A minibinder against phosphoheptose isomerase

The target was phosphoheptose isomerase from Pseudomonadota: MLDLRIQQHFIDSADLHYQVAEGLAKPVDAAVQAVLACVTGGGKVLTAGLGTSAGLAQYLAGLLVGGFERERPGLSAMALSADAQMASLWPEEQGLASQVRALGHTADVLFLISAQGAESALVQAVQAAHEREMSVVALTGQQGGVLARQLRETDVHVCVPHERVARIREVQQLVLHCLCDGIDTQLLGEQESF

Starting binder: GPSPAKRARIEGLAKKLNKVLAKLLEKLRQLLKYAKDKKKRDELIMEIFRVIDRILQIIGQDPEEADVDQMGEDLIEIEAEYLDLDERANKLMA

The predicted pose of the binder on its target:
Amino acid sequence: MLDLRIQQHFIDSADLHYQVAEGLAKPVDAAVQAVLACVTGGGKVLTAGLGTSAGLAQYLAGLLVGGFERERPGLSAMALSADAQMASLWPEEQGLASQVRALGHTADVLFLISAQGAESALVQAVQAAHEREMSVVALTGQQGGVLARQLRETDVHVCVPHERVARIREVQQLVLHCLCDGIDTQLLGEQESF
Amino acid sequence: GPSPAKRARIEGLAKKLNKVLAKLLEKLRQLLKYAKDKKKRDELIMEIFRVIDRILQIIGQDPEEADVDQMGEDLIEIEAEYLDLDERANKLMA
């Protein structure tokens, strides 16, 4: 029955959110600290993802610039383009890396979103970020794939330990909300006064 | 952990840093409510954010790894920065 199938999606998502809450808290806190150091130090956050992960990258950039739930000045962020024109000018693997080289500065953060961590284009972007003396925050699923192996000890890895991409993306969206709330809490103080 | 004397100095410095943090948060709140020049307000708030993050980094460090003399120097710098930011904020809201 279709309604029971729909209910099962909600149950599976709730189970995953419950299972990962404790384990993700410290990695998400580390991501908050990396972004805070960047944007308070005059840097910017470059967000990126491929395919449907590009939407989450755009969402994060929008929340940083436009605000999440509390009034504050916009924080410096932008999403890197994965549009068709960029794809036609560069080999697929090089488009994001080329943007990182052109736009990234020392102490900027590259924030990558991927369900599987298998994309060679994201690996190339990480390498470009390191060449530019940027830090990397990678939000992944599964085990983080080849992308996770490119990260340095000073980079941050937030990994949703699950196999189904749909469920991974649901948790990743919550992580973005936790990140923005954490940033707001650190910069504006706890909500008792705001 | 750190010696009792080092721990007492860290706690005293952290207490003073938290007082500056509270003053910065209150000034930030005032700027959001009362400053009319939104561009100058936001520029000043970004400077306040930098000092807030610096305070949080100092307070959050591992006591075993803390350089207490550096913390004392940082506090003096942060107090001076607060006085400057406070004066500029008051002028902007006047």

Every structure and every change in binding described here was computed, and none was measured.

1. Compared with the starting binder, the design carrying L25→Y showed a predicted gain in affinity. In the binder's first helix, L25 had rested against target L188 and G189. The tyrosine kept both contacts, reached target L187 and formed a hydrogen bond to the backbone of target Q186. Backbone carbonyls near the end of a helix often lack partners, which may explain why a donor suited this spot. This design became the incumbent.

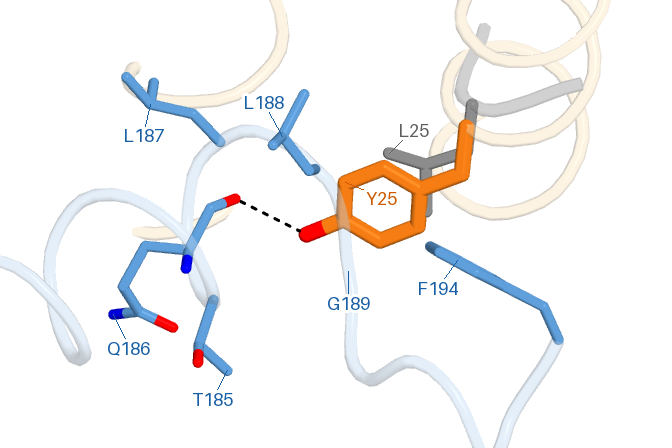
L25→Y beside target Q186, L187, L188 and G189, with the old side chain in gray, the new one in orange and target residues in blue. Only one of the repeated predictions is pictured each time, with dashes for its possible hydrogen bonds; only those that persist from model to model count as bonds in the text.

2. Per the model, F49→Y probably lowered affinity sharply. F49, in the binder's second helix, lay against target P73, L187 and L188. The variant could not be placed reliably on the target, so its contacts were unknown, but a hydroxyl would plausibly be costly to bury among these nonpolar side chains. F49 was kept.

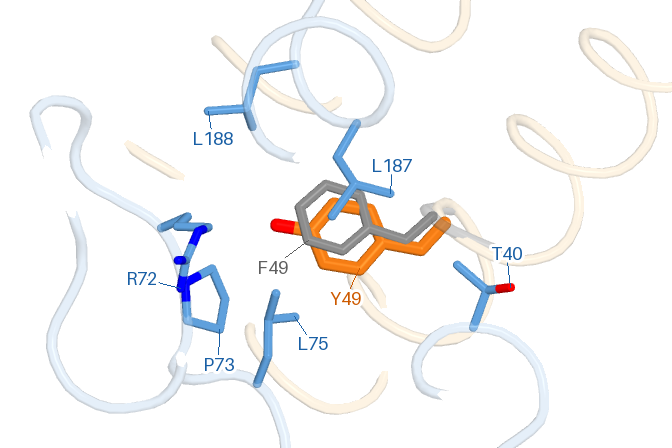
F49→Y among target P73, L75, L187 and L188.

3. With R41→K and D42→M together, predicted binding was severely impaired. Binder R41 had formed a salt bridge with target E71, while binder D42 touched P73 in the same target loop. No dependable binding arrangement emerged for the variant. Lysine retains the charge but has less reach and fewer hydrogen-bond donors, and methionine replaces a short acid with a longer nonpolar chain. Either could have been responsible, and neither was carried forward.

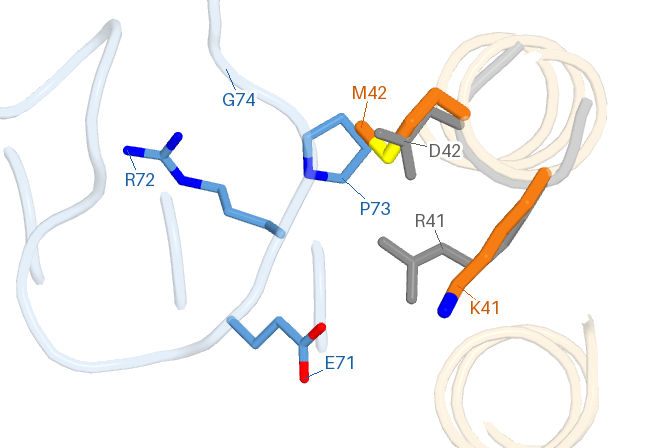
R41→K and D42→M near target E71 and P73, with the variant laid onto the incumbent's pose.

4. L32→R rendered the binder far less potent in predicted binding. Binder L32 had lain against target E71, so an arginine might have seemed a natural partner for that acid. The model, however, found no convincing complex. One possibility is that a second long cation crowded binder R41, which already paired with target E71. The leucine stayed.

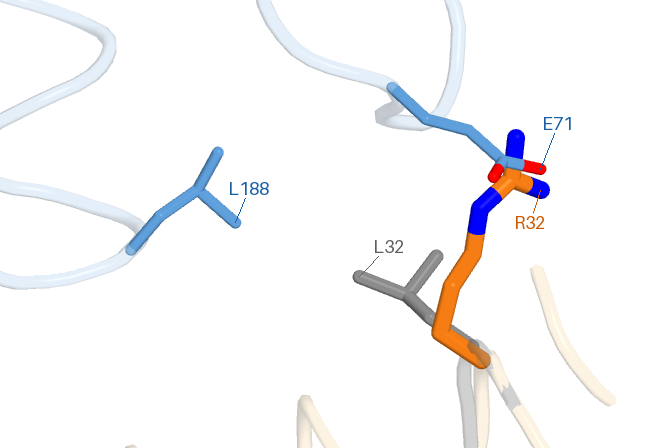
L32→R near target E71 and L188, with the variant superimposed on the incumbent's pose.

5. The modelled interface with R41→F was likely much worse than the incumbent's. The variant's position on the target was uncertain, but phenylalanine cannot form the salt bridge that arginine had made with target E71. This single mutation suggested that binder R41 mattered in its own right, although it did not settle whether lysine alone would have served. R41 was retained.

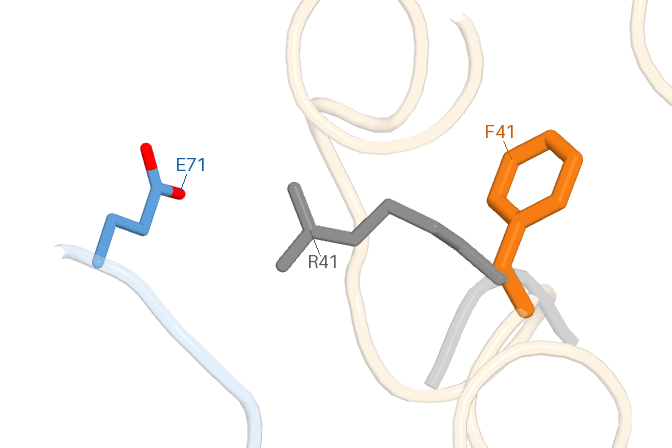
R41→F beside target E71, with the variant overlaid on the incumbent's pose.

6. After R50→N, computed binding deteriorated greatly. Binder R50 had leaned on target T40, and the much shorter asparagine gave no trustworthy placement of the binder. That contact alone did not explain so large a drop; asparagine's weak preference for helices may have contributed. The incumbent stood.

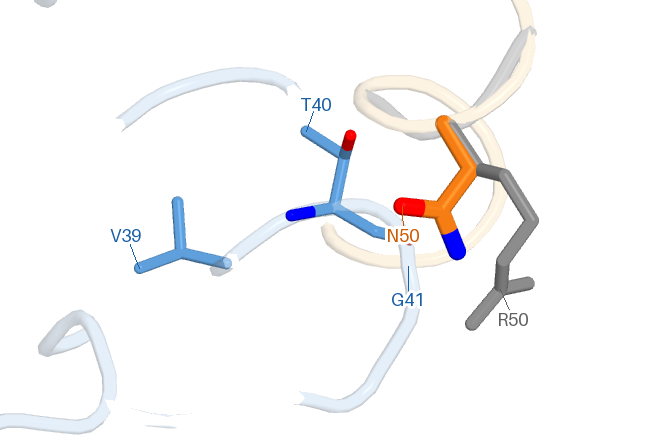
R50→N near target V39, T40 and G41, with the variant set onto the incumbent's pose.

7. Relative to the incumbent, the design carrying F49→A and D53→L showed a predicted loss of affinity. Where binder F49 had covered target P73, L187 and L188, alanine only grazed T40 and L187. Binder L53 gave up the aspartate's hydrogen bond to target T40, but stayed against that residue and reached target L36. Losing the ring was a plausible cause, though the two effects could not be separated. Both mutations were dropped.

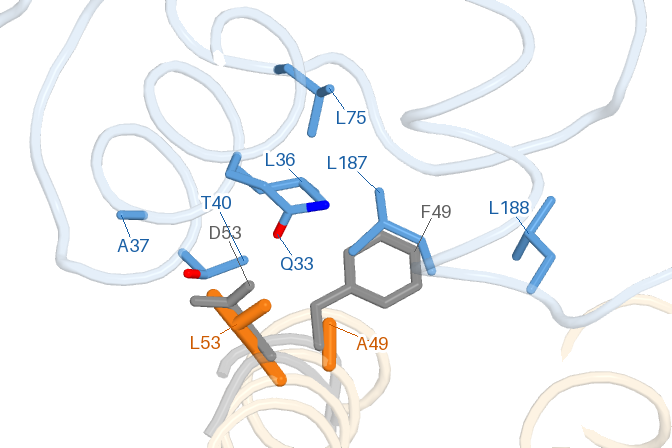
F49→A and D53→L with target L36, T40, L187 and L188.

8. According to the model, L28→A with D53→G probably boosted affinity substantially. Both positions lost contact: binder A28 now only brushed target L188, and binder G53 scarcely met target T40, with the hydrogen bond gone. Elsewhere, binder Y25 settled against target Q186, and binder R29 gained a hydrogen bond to the backbone of target L188, while also nearing the like-charged target R70. Smaller side chains may have let the helices seat better, but neither mutation could be credited alone. Both entered the new incumbent.

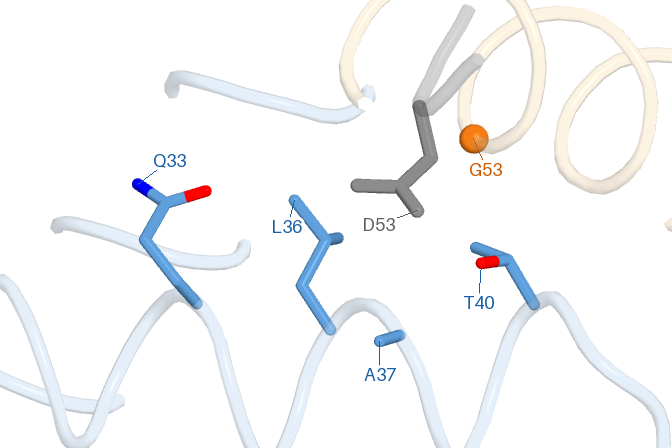
D53→G facing target Q33, L36, A37 and T40.

9. Under Y25→I, predicted binding was preserved. The tyrosine had spanned target Q186 through G189 and bonded to the backbone of Q186, whereas isoleucine touched only L188. Binder L32 also gained contact with target L188, perhaps offsetting the loss. The aromatic ring thus appeared dispensable, but with no gain the incumbent kept Y25.

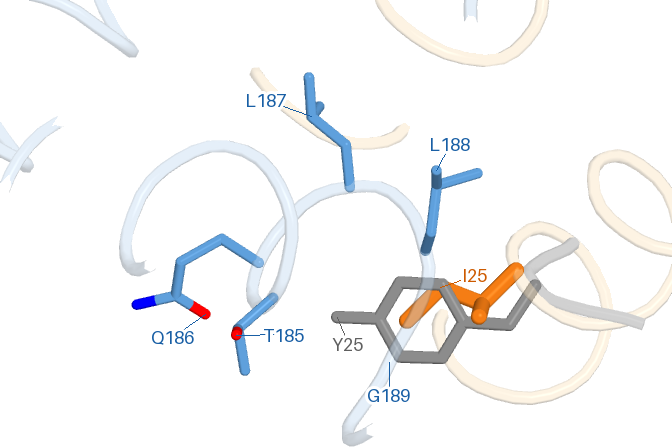
Y25→I alongside target Q186 through G189.

10. A5→E left the binder neither more nor less potent in the prediction. Neither residue at this position, early in the binder's first helix, made lasting contact with the target, which probably explained why the added charge mattered little. The mutation was not kept.

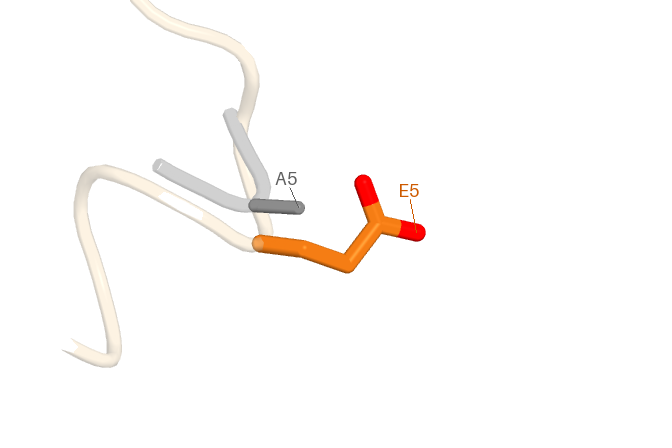
A5→E, with no target residue close enough to be drawn.

11. The computed interface for A28→K was likely worse than that of the incumbent. Alanine had hardly reached target L188; lysine lay against it and hydrogen-bonded to its backbone, but brought a positive charge near target R70. Meanwhile, binder R29 lost both its bond to that backbone and its proximity to R70, and binder Y25 no longer nestled against target Q186. The long side chain seemed to undo the rearrangement seen in design 8, so A28 stayed.

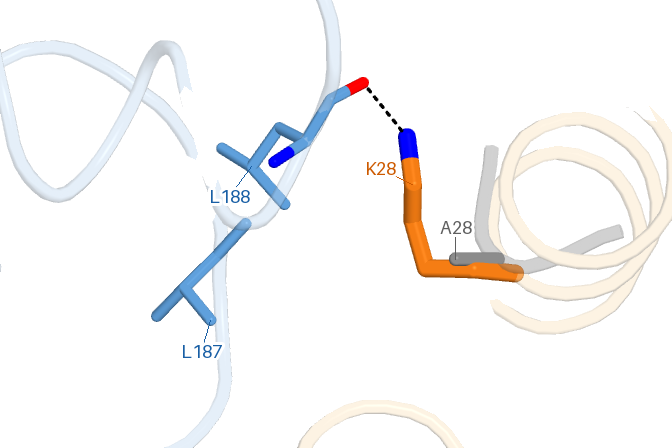
A28→K next to target L187 and L188.

12. Following Y25→Q, predicted binding improved. Glutamine kept the hydrogen bond to the backbone of target Q186 and the contacts with L188 and G189, while giving up the ring's packing against Q186 and L187. Binder R29 and L32 both closed onto target L188, and R29 was no longer near target R70. A slimmer, flexible donor may have satisfied the backbone while letting its neighbours fit better. This design became the incumbent.

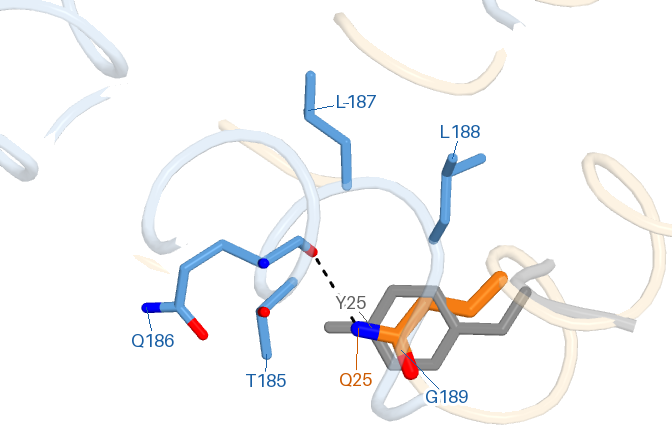
Y25→Q beside target Q186, L187, L188 and G189.

13. Against the incumbent, the binder carrying R29→L showed essentially no change in expected affinity. Leucine still touched target L188 but could not hydrogen-bond to its backbone, and binder L32 lost contact with that residue too. The arginine's bond therefore seemed to add little net benefit, perhaps because water competes well for such groups. R29 remained.

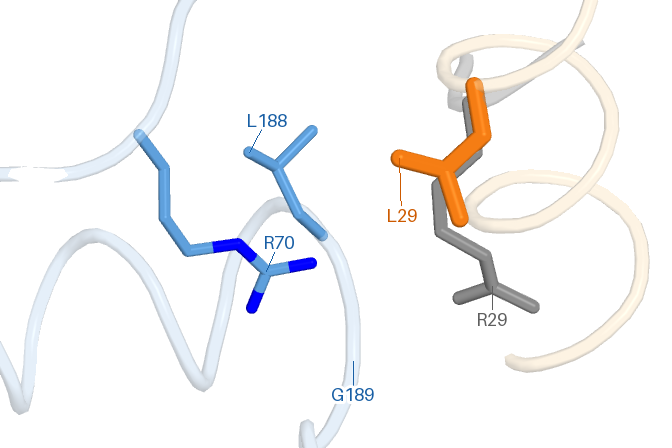
R29→L near target R70, L188 and G189.

14. In the model, I52→W probably lowered affinity by a wide margin. Binder I52 had touched only target L187. Tryptophan added target L36, T40 and Q186, including a hydrogen bond to the Q186 backbone. However, binder Q25 lost target G189 and binder L56 lost target Q186, suggesting that the bulky ring made its contacts at its neighbours' expense. It was not adopted.

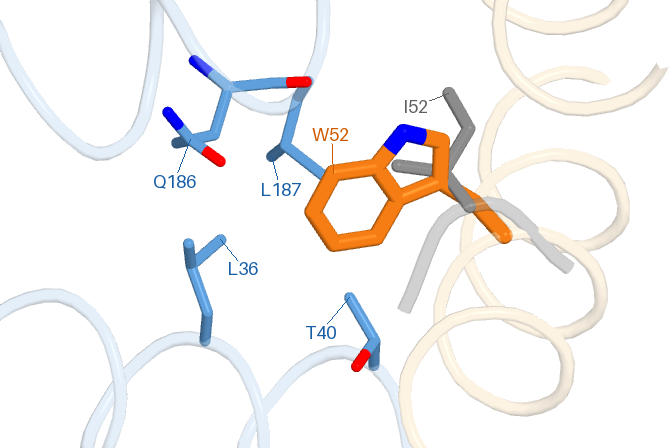
I52→W among target L36, T40, Q186 and L187.

15. Predicted binding under I52→Y was impaired. Tyrosine kept the isoleucine's contact with target L187, and both touched target Q186 and bonded to its backbone. Binder Q25 and L56 lost the same contacts as with tryptophan, and binder F49 shifted from target P73 to L75. Both aromatics appeared too large for the site, with the larger costing more. I52 was kept.

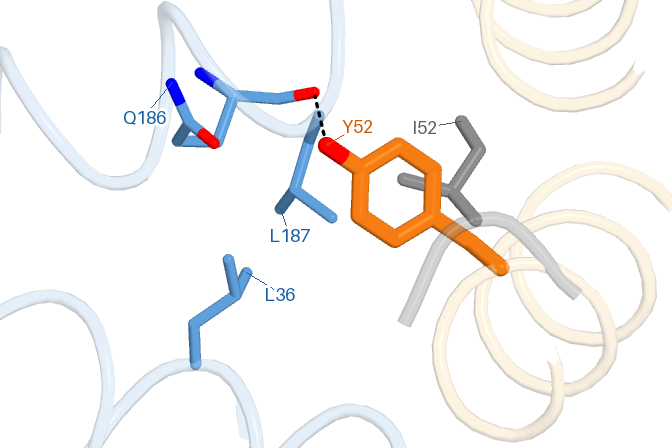
I52→Y with target L36, Q186 and L187.

16. After Q57→A, modelled binding remained comparable. Binder Q57 had hydrogen-bonded to target Q33 in the starting design, but in the incumbent it only skimmed target A37. Alanine made no persistent contact, and there was apparently little left to lose. The incumbent was unchanged.

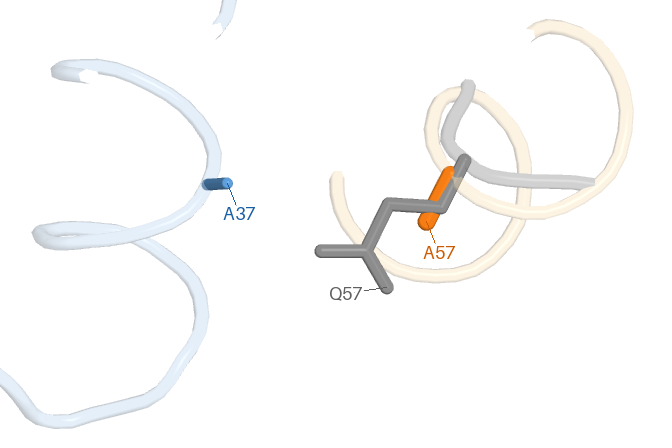
Q57→A near target A37.

The best overall was design 12, which carried L25→Q, L28→A and D53→G. Its interface was modelled with confidence, and it was predicted to bind far better than the starting binder.

Final sequence: GPSPAKRARIEGLAKKLNKVLAKLQEKARQLLKYAKDKKKRDELIMEIFRVIGRILQIIGQDPEEADVDQMGEDLIEIEAEYLDLDERANKLMA

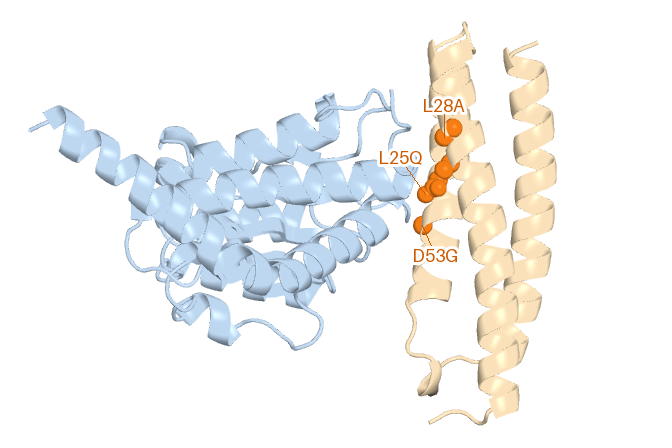
The whole final complex, with the target in pale blue, the binder in pale orange and the side chains that differ from the start as orange spheres.

The predictions favored a binder that gripped two features of the target: the loop from E71 to L75 and the helix end from Q186 to G189. Binder F49 bridged them with an unsubstituted aromatic ring. On the loop, target E71 was best served by arginine at binder position 41 and leucine at 32, while binder D42, I45 and M46 covered target P73. At the helix end, the preferred binder residues were a slim hydrogen-bond donor, glutamine, at 25 and a modest aliphatic side chain, isoleucine, at 52, with L56 alongside. Small residues at binder positions 28 and 53 were favored as a pair, and positions 5, 29 and 57 tolerated the substitutions tried.

The predictions argued against giving the binder a hydroxyl at 49, aromatics at 41 or 52, lysine at 28, arginine at 32 or asparagine at 50. Extra contacts at one position were generally a poor bargain when they displaced those of neighbouring residues.